# Editing an antibody against a Chitinophagaceae RNA-binding protein

The surface this antibody Fv covers spans helices, strands and connecting loops of an RNA-binding protein from Chitinophagaceae, possibly one domain of a larger protein. It mixes aromatic, polar and charged side chains. Nothing here is measured: every structure and outcome is a computed prediction.

Target: MNIKVSNLNRLTTVQHLLNLFVPFGVVQSVKIVKKDITGRSQGTGYVKMDRFSGNSAINGLNYFRFMNFYIEVSEAPM

Starting design: VH: EVQLQQSGPELVKPGASVKISCKASGYGSTQGDINWMKQSPEKSLEWIGEIDIEDGKTTDNQKFKAKATLTVDKSSSTAYMQLKSLTSEDSAVYYCARNLLRYWGQGTSVTVSS VL: DIVLTQSPASLAVSLGQRATISCRASESLVSNGKNRLQWYQQKPGQPPKVLIYAASKLESGVPARFSGSGSGTDFSLNIHPVEEDDIAMYFCQQNATEPFTFGGGTKLEIK

Predicted complex (target, then binder):
């Protein structure tokens, strides 16, 4: 399943997001969306996991306070 | 699984102070938020404030700033709320919650009686 | 502070029928493109249990007979069909602007 993470701190890295998700299961991929002009994150990332682990992560991390923001975690289209 | 365990009921006299605890367990017990709410019989739920477990920073409802002090012990994953100068108006059930009020503790009853 | 006004204060509904609870905010609850309203159920002696987040999204493990709708300042919780287990207090709550605030509650009974 593909998981969308929004309202991330703009300083959030791929490693931060990976570390946040690994307690729920095997992480297949992590990416953070970047703006062209600065290369900085726009506060959105995507995580791929199997469906069981992904549903567990969504339930555990939706509205989790991470790096001073309440992040939003939901299933995204592939 | 996220779980929040609050300390037991308190029966206290007017003018006293009480400190109630909220222990977080499960995923993210050393990070995230703890929010505190008051529920009295005659009023809706009221938000007291929040504390960040990782750095101890708080955001307080101005209405409760003189009444409640929020602290955290990160090593034990335990948040505390101290209520001071207690009056009968402070008699209520107090809740802690996480993930922006998605997971709630069982509540702590505080009864202020003369 | 944002005031949330719930109506009705109490509601009696026959089993299998539809219950509708209204929540009106004194100002818009839209923040970052989303309606920052949650709905809760609370039974006697228990903490509130979240049913709906972001005005319309069903919390995991909550029966699909609960639904939320509305935007901006006007929101509704809908329960259809009403079951005996639904006897409880229901609250709306906003997290668009601090301090977070709650509606006054609606008591649902079965008639």
């Amino acid at each position: 399943m593909n998981i969308k993470v929004s309202n991330l701190n703009r300083l959030t890295t791929v490693q931060h997001l990976l570390n946040l998700f690994v307690p729920f299961g095997v992480v297949q991929s992590v990416k953070i969306v970047k703006k062209d002009i600065t290369g900085r994150s726009q506060g959105t990332g995507y995580v791929k996991m199997d469906r069981f682990s992904g549903n567990s992560a969504i339930n555990g991390l939706n509205y989790f306070r991470f790096m001073n923001f309440y992040i939003e975690v939901s299933e995204a289209p592939m | 699984e996220v779980q929040l365990q609050q300390s037991g009921p308190e029966l206290v006299k007017p003018g006293a102070s009480v400190k109630i605890s909220c222990k977080a367990s499960g995923y993210g017990s050393t990070q995230g938020d703890i929010n505190w709410m008051k529920q009295s019989p005659e009023k809706s739920l009221e938000w007291i404030g929040e504390i960040d477990i990782e750095d101890g920073k708080t955001t307080d409802n101005q209405k409760f700033k003189a009444k409640a002090t929020l602290t955290v012990d990160k090593s034990s994953s335990t948040a505390y709320m101290q209520l001071k100068s207690l009056t009968s108006e402070d008699s209520a059930v107090y809740y802690c919650a996480r993930n922006l009020l998605r997971y709630w503790g069982q509540g702590t009853s505080v009864t202020v009686s003369s | 502070d944002i005031v949330l006004t719930q109506s009705p204060a109490s509601l009696a509904v026959s089993l299998g029928q539809r219950a509708t609870i209204s929540c009106r905010a004194s100002e818009s609850l839209v923040s970052n493109g989303k309606n920052r309203l949650q709905w809760y159920q609370q039974k006697p002696g228990q903490p509130p249990k979240v049913l709906i987040y972001a005005a319309s999204k069903l919390e995991s493990g909550v029966p699909a007979r609960f639904s939320g709708s509305g935007s901006g300042t006007d929101f509704s919780l809908n329960i259809h069909p009403v079951e005996e287990d639904d006897i409880a207090m229901y609250f709306c709550q906003q997290n668009a602007t601090e301090p977070f605030t709650f509606g006054g509650g609606t008591k649902l009974e079965i008639k």

Residues are numbered sequentially along each chain, not by an antibody scheme. Each round edits the template, the best design so far, and is judged against it.

## Round 1: heavy-chain D33E

Problem: Should D33E be considered a gain-of-binding variant?

Solution: No, it is predicted to lose binding. Asp33, in CDR-H1, rests against the target's Arg65 and Tyr70. Glutamate keeps both contacts and hydrogen-bonds to Tyr70, but heavy-chain Asn35 loses its own bond there, and heavy-chain Asp52 loses its salt bridge to Arg65. The longer side chain probably disturbs its neighbours.

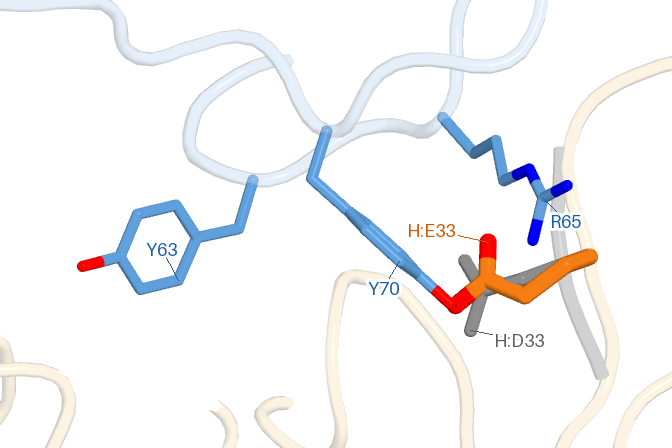
Heavy-chain D33E beside target Tyr63, Arg65 and Tyr70, with the old side chain gray, the new one orange and target residues blue. In every panel, a dashed line is a polar contact in that particular model; a bond that most other predictions lack is treated as absent in the text.

## Round 2: heavy-chain G32Q

Problem: Should I expect G32Q to leave binding intact, or change it?

Solution: Expect a large change for the worse. Gly32, in CDR-H1, only grazes the target's Phe64 and Arg65, and the glutamine variant has no reliable pose. The loop may need glycine's small size or backbone freedom.

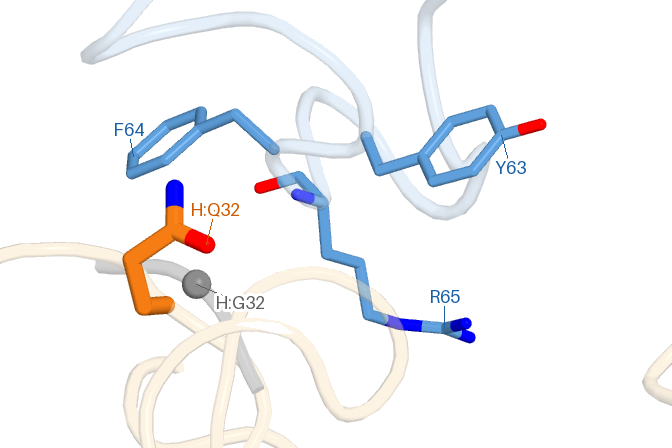
Heavy-chain G32Q, laid onto the template's pose, near target Tyr63, Phe64 and Arg65.

## Round 3: heavy-chain R102Y

Problem: Could you say whether the binder attaches better after R102Y?

Solution: No, it is predicted to attach far less well. Arg102, in CDR-H3, hydrogen-bonds to the target's Asn59 side chain and the backbone of Asn59 and Asn62, and lies against Asn62 and Tyr63. With tyrosine, the binder cannot be placed confidently. A rigid ring presumably cannot replace arginine's flexible reach and hydrogen-bond donors.

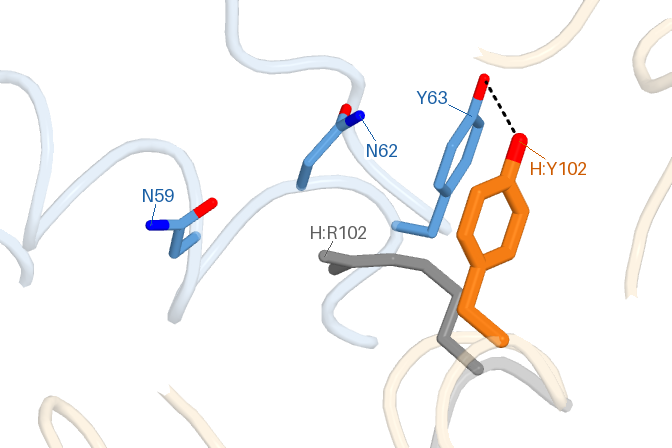
Heavy-chain R102Y near target Asn59, Asn62 and Tyr63.

## Round 4: light-chain K34R + Y53F

Problem: Does K34R + Y53F help or hurt?

Solution: Neither, by prediction, so the template stays. Arginine in CDR-L1 keeps lysine's salt bridge to the target's Glu72. Phenylalanine at framework position 53 meets the target's Tyr63 as tyrosine does. Both edits conserve the chemistry of their contacts.

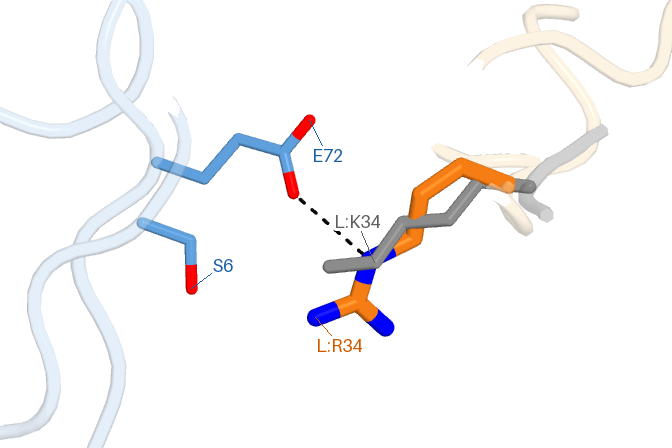
Light-chain K34R near target Ser6 and Glu72.

## Round 5: heavy-chain L100I

Problem: Is L100I a gain-of-binding variant?

Solution: No, it loses predicted binding. Leucine and isoleucine at this CDR-H3 position both touch the target's Tyr63 and Tyr70, so the contacts offer no explanation. Branching closer to the backbone may fit these rings less well.

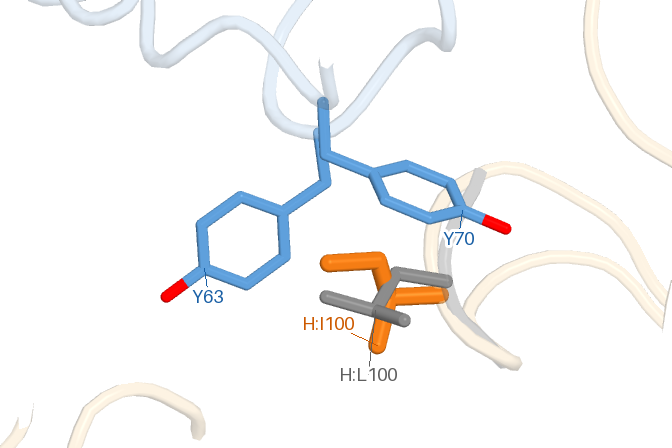
Heavy-chain L100I with target Tyr63 and Tyr70.

## Round 6: heavy-chain Y27L + light-chain Y53R

Problem: Should I expect Y27L + Y53R to leave binding intact?

Solution: No, expect it to weaken. Tyr27, in CDR-H1, hydrogen-bonds to the target's Leu20 backbone and covers Leu20, Pro23, Phe24, Leu61 and Phe64. Leucine retains only Phe24. Light-chain Arg53 still meets the target's Tyr63.

Elsewhere, heavy-chain Asp33 replaces Asn35 and Glu50 in bonding to the target's Tyr70, and heavy-chain Asp52 loses its salt bridge. Neither edit can be blamed alone.

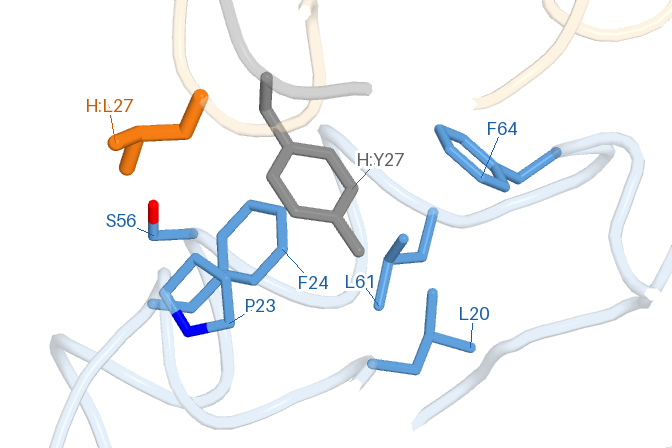
Heavy-chain Y27L near target Leu20, Pro23, Phe24, Leu61 and Phe64.

## Round 7: heavy-chain L100V

Problem: Does the binder attach better after L100V?

Solution: No, the modelled attachment is much poorer. Valine still reaches the target's Tyr63 and Tyr70, but heavy-chain Asn35 loses its bond to Tyr70. Valine branches early, like isoleucine, and is also smaller, which may explain the steeper decline.

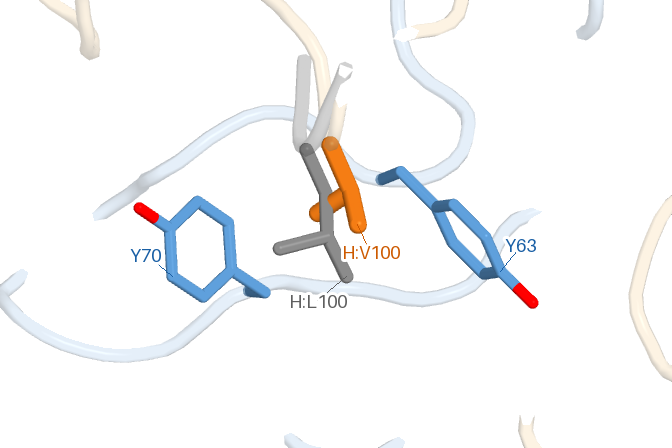
Heavy-chain L100V with target Tyr63 and Tyr70.

## Round 8: heavy-chain D33N

Problem: Does D33N help or hurt?

Solution: It hurts predicted binding. Asparagine touches the target's Arg65 but no longer Tyr70. Heavy-chain Asp52 loses its salt bridge, and heavy-chain Arg102 its bond to the target's Asn59 backbone. Together with D33E, this suggests that both aspartate's charge and its length matter.

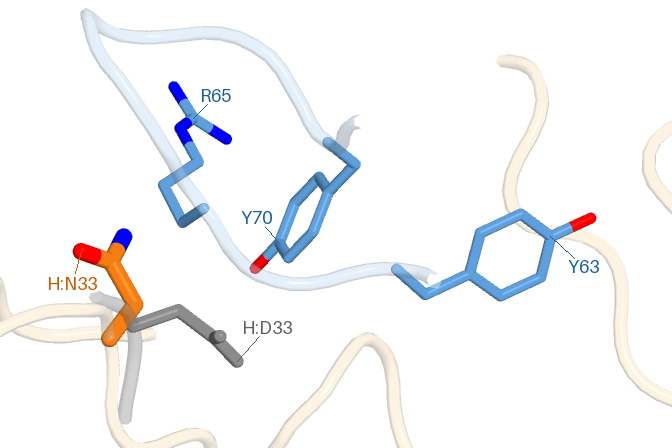
Heavy-chain D33N near target Tyr63, Arg65 and Tyr70.

## Round 9: heavy-chain G32L

Problem: Should G32L count as a gain-of-binding variant?

Solution: No, the computed loss is large. Leucine settles against the target's Phe64, and heavy-chain Asp33 gains bonds to Arg65 and Tyr70. However, heavy-chain Glu50 loses its salt bridge to Arg65, while Asn35 and Asn99 of that chain lose hydrogen bonds to the target's Tyr70 and Gly60 backbone, respectively. Again, replacing this glycine seems to upset the surrounding fit.

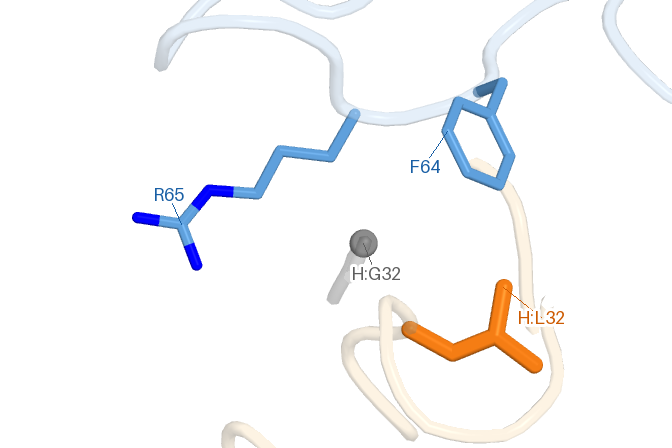
Heavy-chain G32L beside target Phe64 and Arg65.

## Round 10: light-chain Y53L

Problem: Will Y53L leave binding intact, or change it?

Solution: It changes predicted binding for the better, and this design becomes the template. Leucine rests on the target's Tyr63 just as tyrosine does, so the contacts leave the gain unexplained. A compact, flexible hydrophobic group may simply sit more comfortably there.

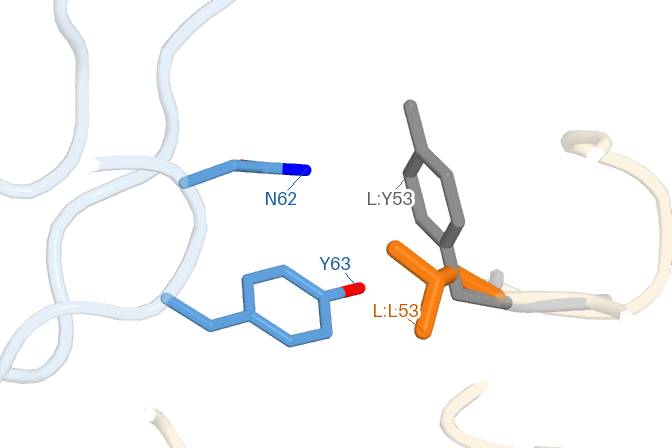
Light-chain Y53L near target Asn62 and Tyr63.

## Round 11: heavy-chain Y27P

Problem: Could you say whether the binder attaches better after Y27P?

Solution: Yes, it is modelled to attach better, and Y27P joins the template. Proline touches only the target's Pro23 and Phe24, giving up tyrosine's other contacts and its bond to Leu20. Heavy-chain Leu100 gains a backbone-to-backbone hydrogen bond with the target's Tyr63.

Meanwhile, heavy-chain Arg102 and Tyr103 lose bonds to the target's Asn59 side chain, and heavy-chain Asp55 its bond to Asn68. Contacts alone hardly account for the gain; proline may hold CDR-H1 in a favorable shape.

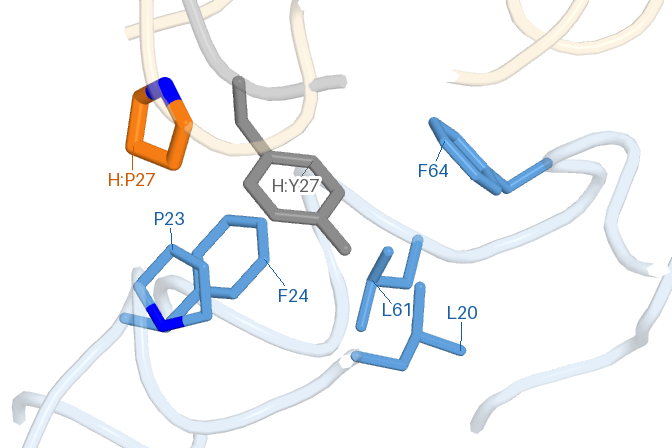
Heavy-chain Y27P near target Leu20, Pro23, Phe24, Leu61 and Phe64.

## Round 12: heavy-chain N35H + light-chain S60I

Problem: Does N35H + S60I help or hurt?

Solution: It is predicted to hurt. Histidine in CDR-H1 preserves asparagine's hydrogen bond to the target's Tyr70, but heavy-chain Glu50 no longer lies snugly against that ring. Isoleucine in CDR-L2, like serine, only brushes the target's Asn59. Crowding near Tyr70 is plausible, though the edits are not tested separately.

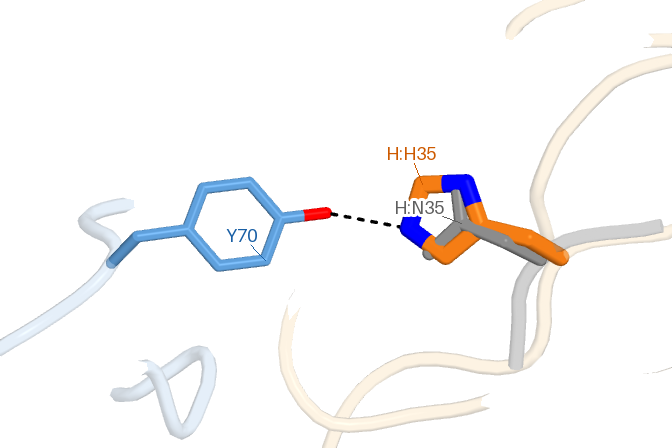
Heavy-chain N35H with target Tyr70.

## Round 13: heavy-chain D52Q + light-chain L53V

Problem: Is D52Q + L53V a gain-of-binding variant?

Solution: No, predicted binding falls sharply. Glutamine in CDR-H2 touches the target's Arg65 and hydrogen-bonds to Asn68, but cannot form aspartate's salt bridge. Heavy-chain Glu50 shifts its packing from the target's Tyr70 to Arg65. Valine still contacts the target's Tyr63. The lost charge, the smaller light-chain residue, or both could be responsible.

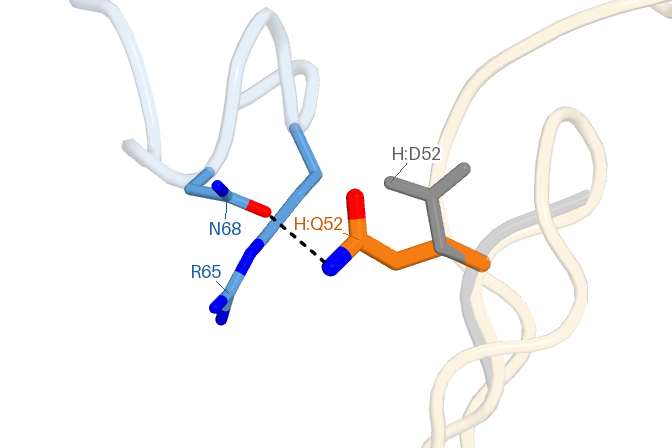
Heavy-chain D52Q near target Arg65 and Asn68.

## Round 14: heavy-chain N99G

Problem: Should I expect N99G to leave binding intact?

Solution: No, expect it to become far worse. Asn99, in CDR-H3, hydrogen-bonds to the target's backbone at Gly60 and Asn62 and nestles against Tyr63 and Phe64. The glycine variant yields no dependable pose, suggesting that the amide anchors this loop.

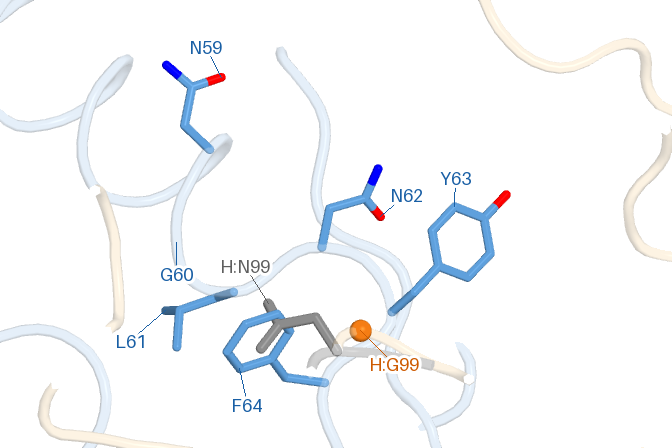
Heavy-chain N99G near target residues Asn59 through Phe64.

## Round 15: heavy-chain Q31Y + light-chain N32T

Problem: Does the binder attach better after Q31Y + N32T?

Solution: No, it is computed to attach much less well. Tyrosine in CDR-H1 keeps glutamine's contact with the target's Phe64 and adds Leu20, while heavy-chain Pro27 loses the target's Pro23. In CDR-L1, threonine gives up asparagine's faint contact with the target's Asn7. These small shifts do not explain so large a loss or show which edit causes it.

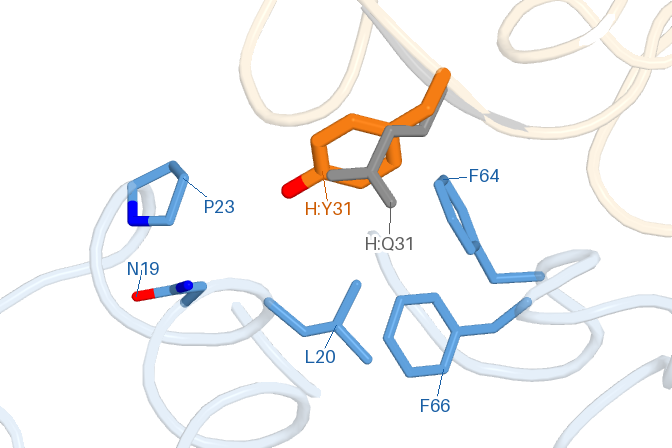
Heavy-chain Q31Y near target Leu20, Pro23, Phe64 and Phe66.

## Round 16: heavy-chain G28N + E54S

Problem: Does G28N + E54S help or hurt?

Solution: It helps predicted binding, and both edits enter the template. Gly28, in CDR-H1, only skims the target's Pro23 and Phe64. Asparagine presses against Phe64 and hydrogen-bonds to the Leu20 backbone, as heavy-chain Tyr27 does in the starting design. Heavy-chain Gln31 gains the target's Phe66, while heavy-chain Pro27 loses Pro23.

Position 54, in CDR-H2, makes no lasting target contact before or after. The new bond is an appealing explanation, but neither edit is isolated.

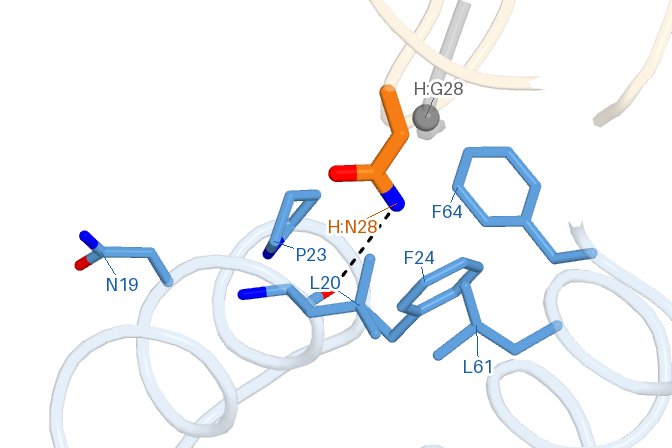
Heavy-chain G28N near target Leu20, Pro23, Phe24, Leu61 and Phe64.

## The resulting design

The best design carries heavy-chain Y27P + G28N + E54S and light-chain Y53L. It is predicted to bind far better than the starting design, with a confidently modelled interface.

Final design: VH: EVQLQQSGPELVKPGASVKISCKASGPNSTQGDINWMKQSPEKSLEWIGEIDISDGKTTDNQKFKAKATLTVDKSSSTAYMQLKSLTSEDSAVYYCARNLLRYWGQGTSVTVSS VL: DIVLTQSPASLAVSLGQRATISCRASESLVSNGKNRLQWYQQKPGQPPKVLILAASKLESGVPARFSGSGSGTDFSLNIHPVEEDDIAMYFCQQNATEPFTFGGGTKLEIK

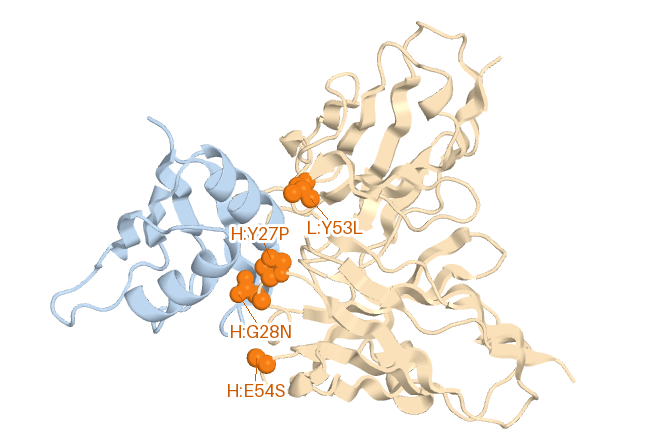
The final complex, with the target pale blue, the binder pale orange and side chains that differ from the start as orange spheres.

## What this target wants

The predictions favor hydrogen-bond donors along the target's backbone from Asn59 to Asn62, notably heavy-chain Asn99 and Arg102. Against the target's Tyr63, they favor leucine at heavy-chain 100 and light-chain 53.

Around the target's Arg65 and Tyr70, the favored heavy-chain residues form a polar, largely acidic cluster: Asp33, Asn35, Glu50 and Asp52. The target's Glu72 pairs with positive charges at light-chain 34 and 36, and arginine appears tolerable in place of lysine at 34.

Near the target's Leu20, Phe24 and Phe64, the predictions favor heavy-chain Pro27, with Asn28 supported only in combination with Ser54.

In the heavy chain, they argue against adding bulk at Gly32, lengthening or neutralizing Asp33, putting isoleucine or valine at 100, and giving up the hydrogen bonds of Asn99 or Arg102. A new contact is not enough by itself, since several variants gain one and are still predicted to bind worse.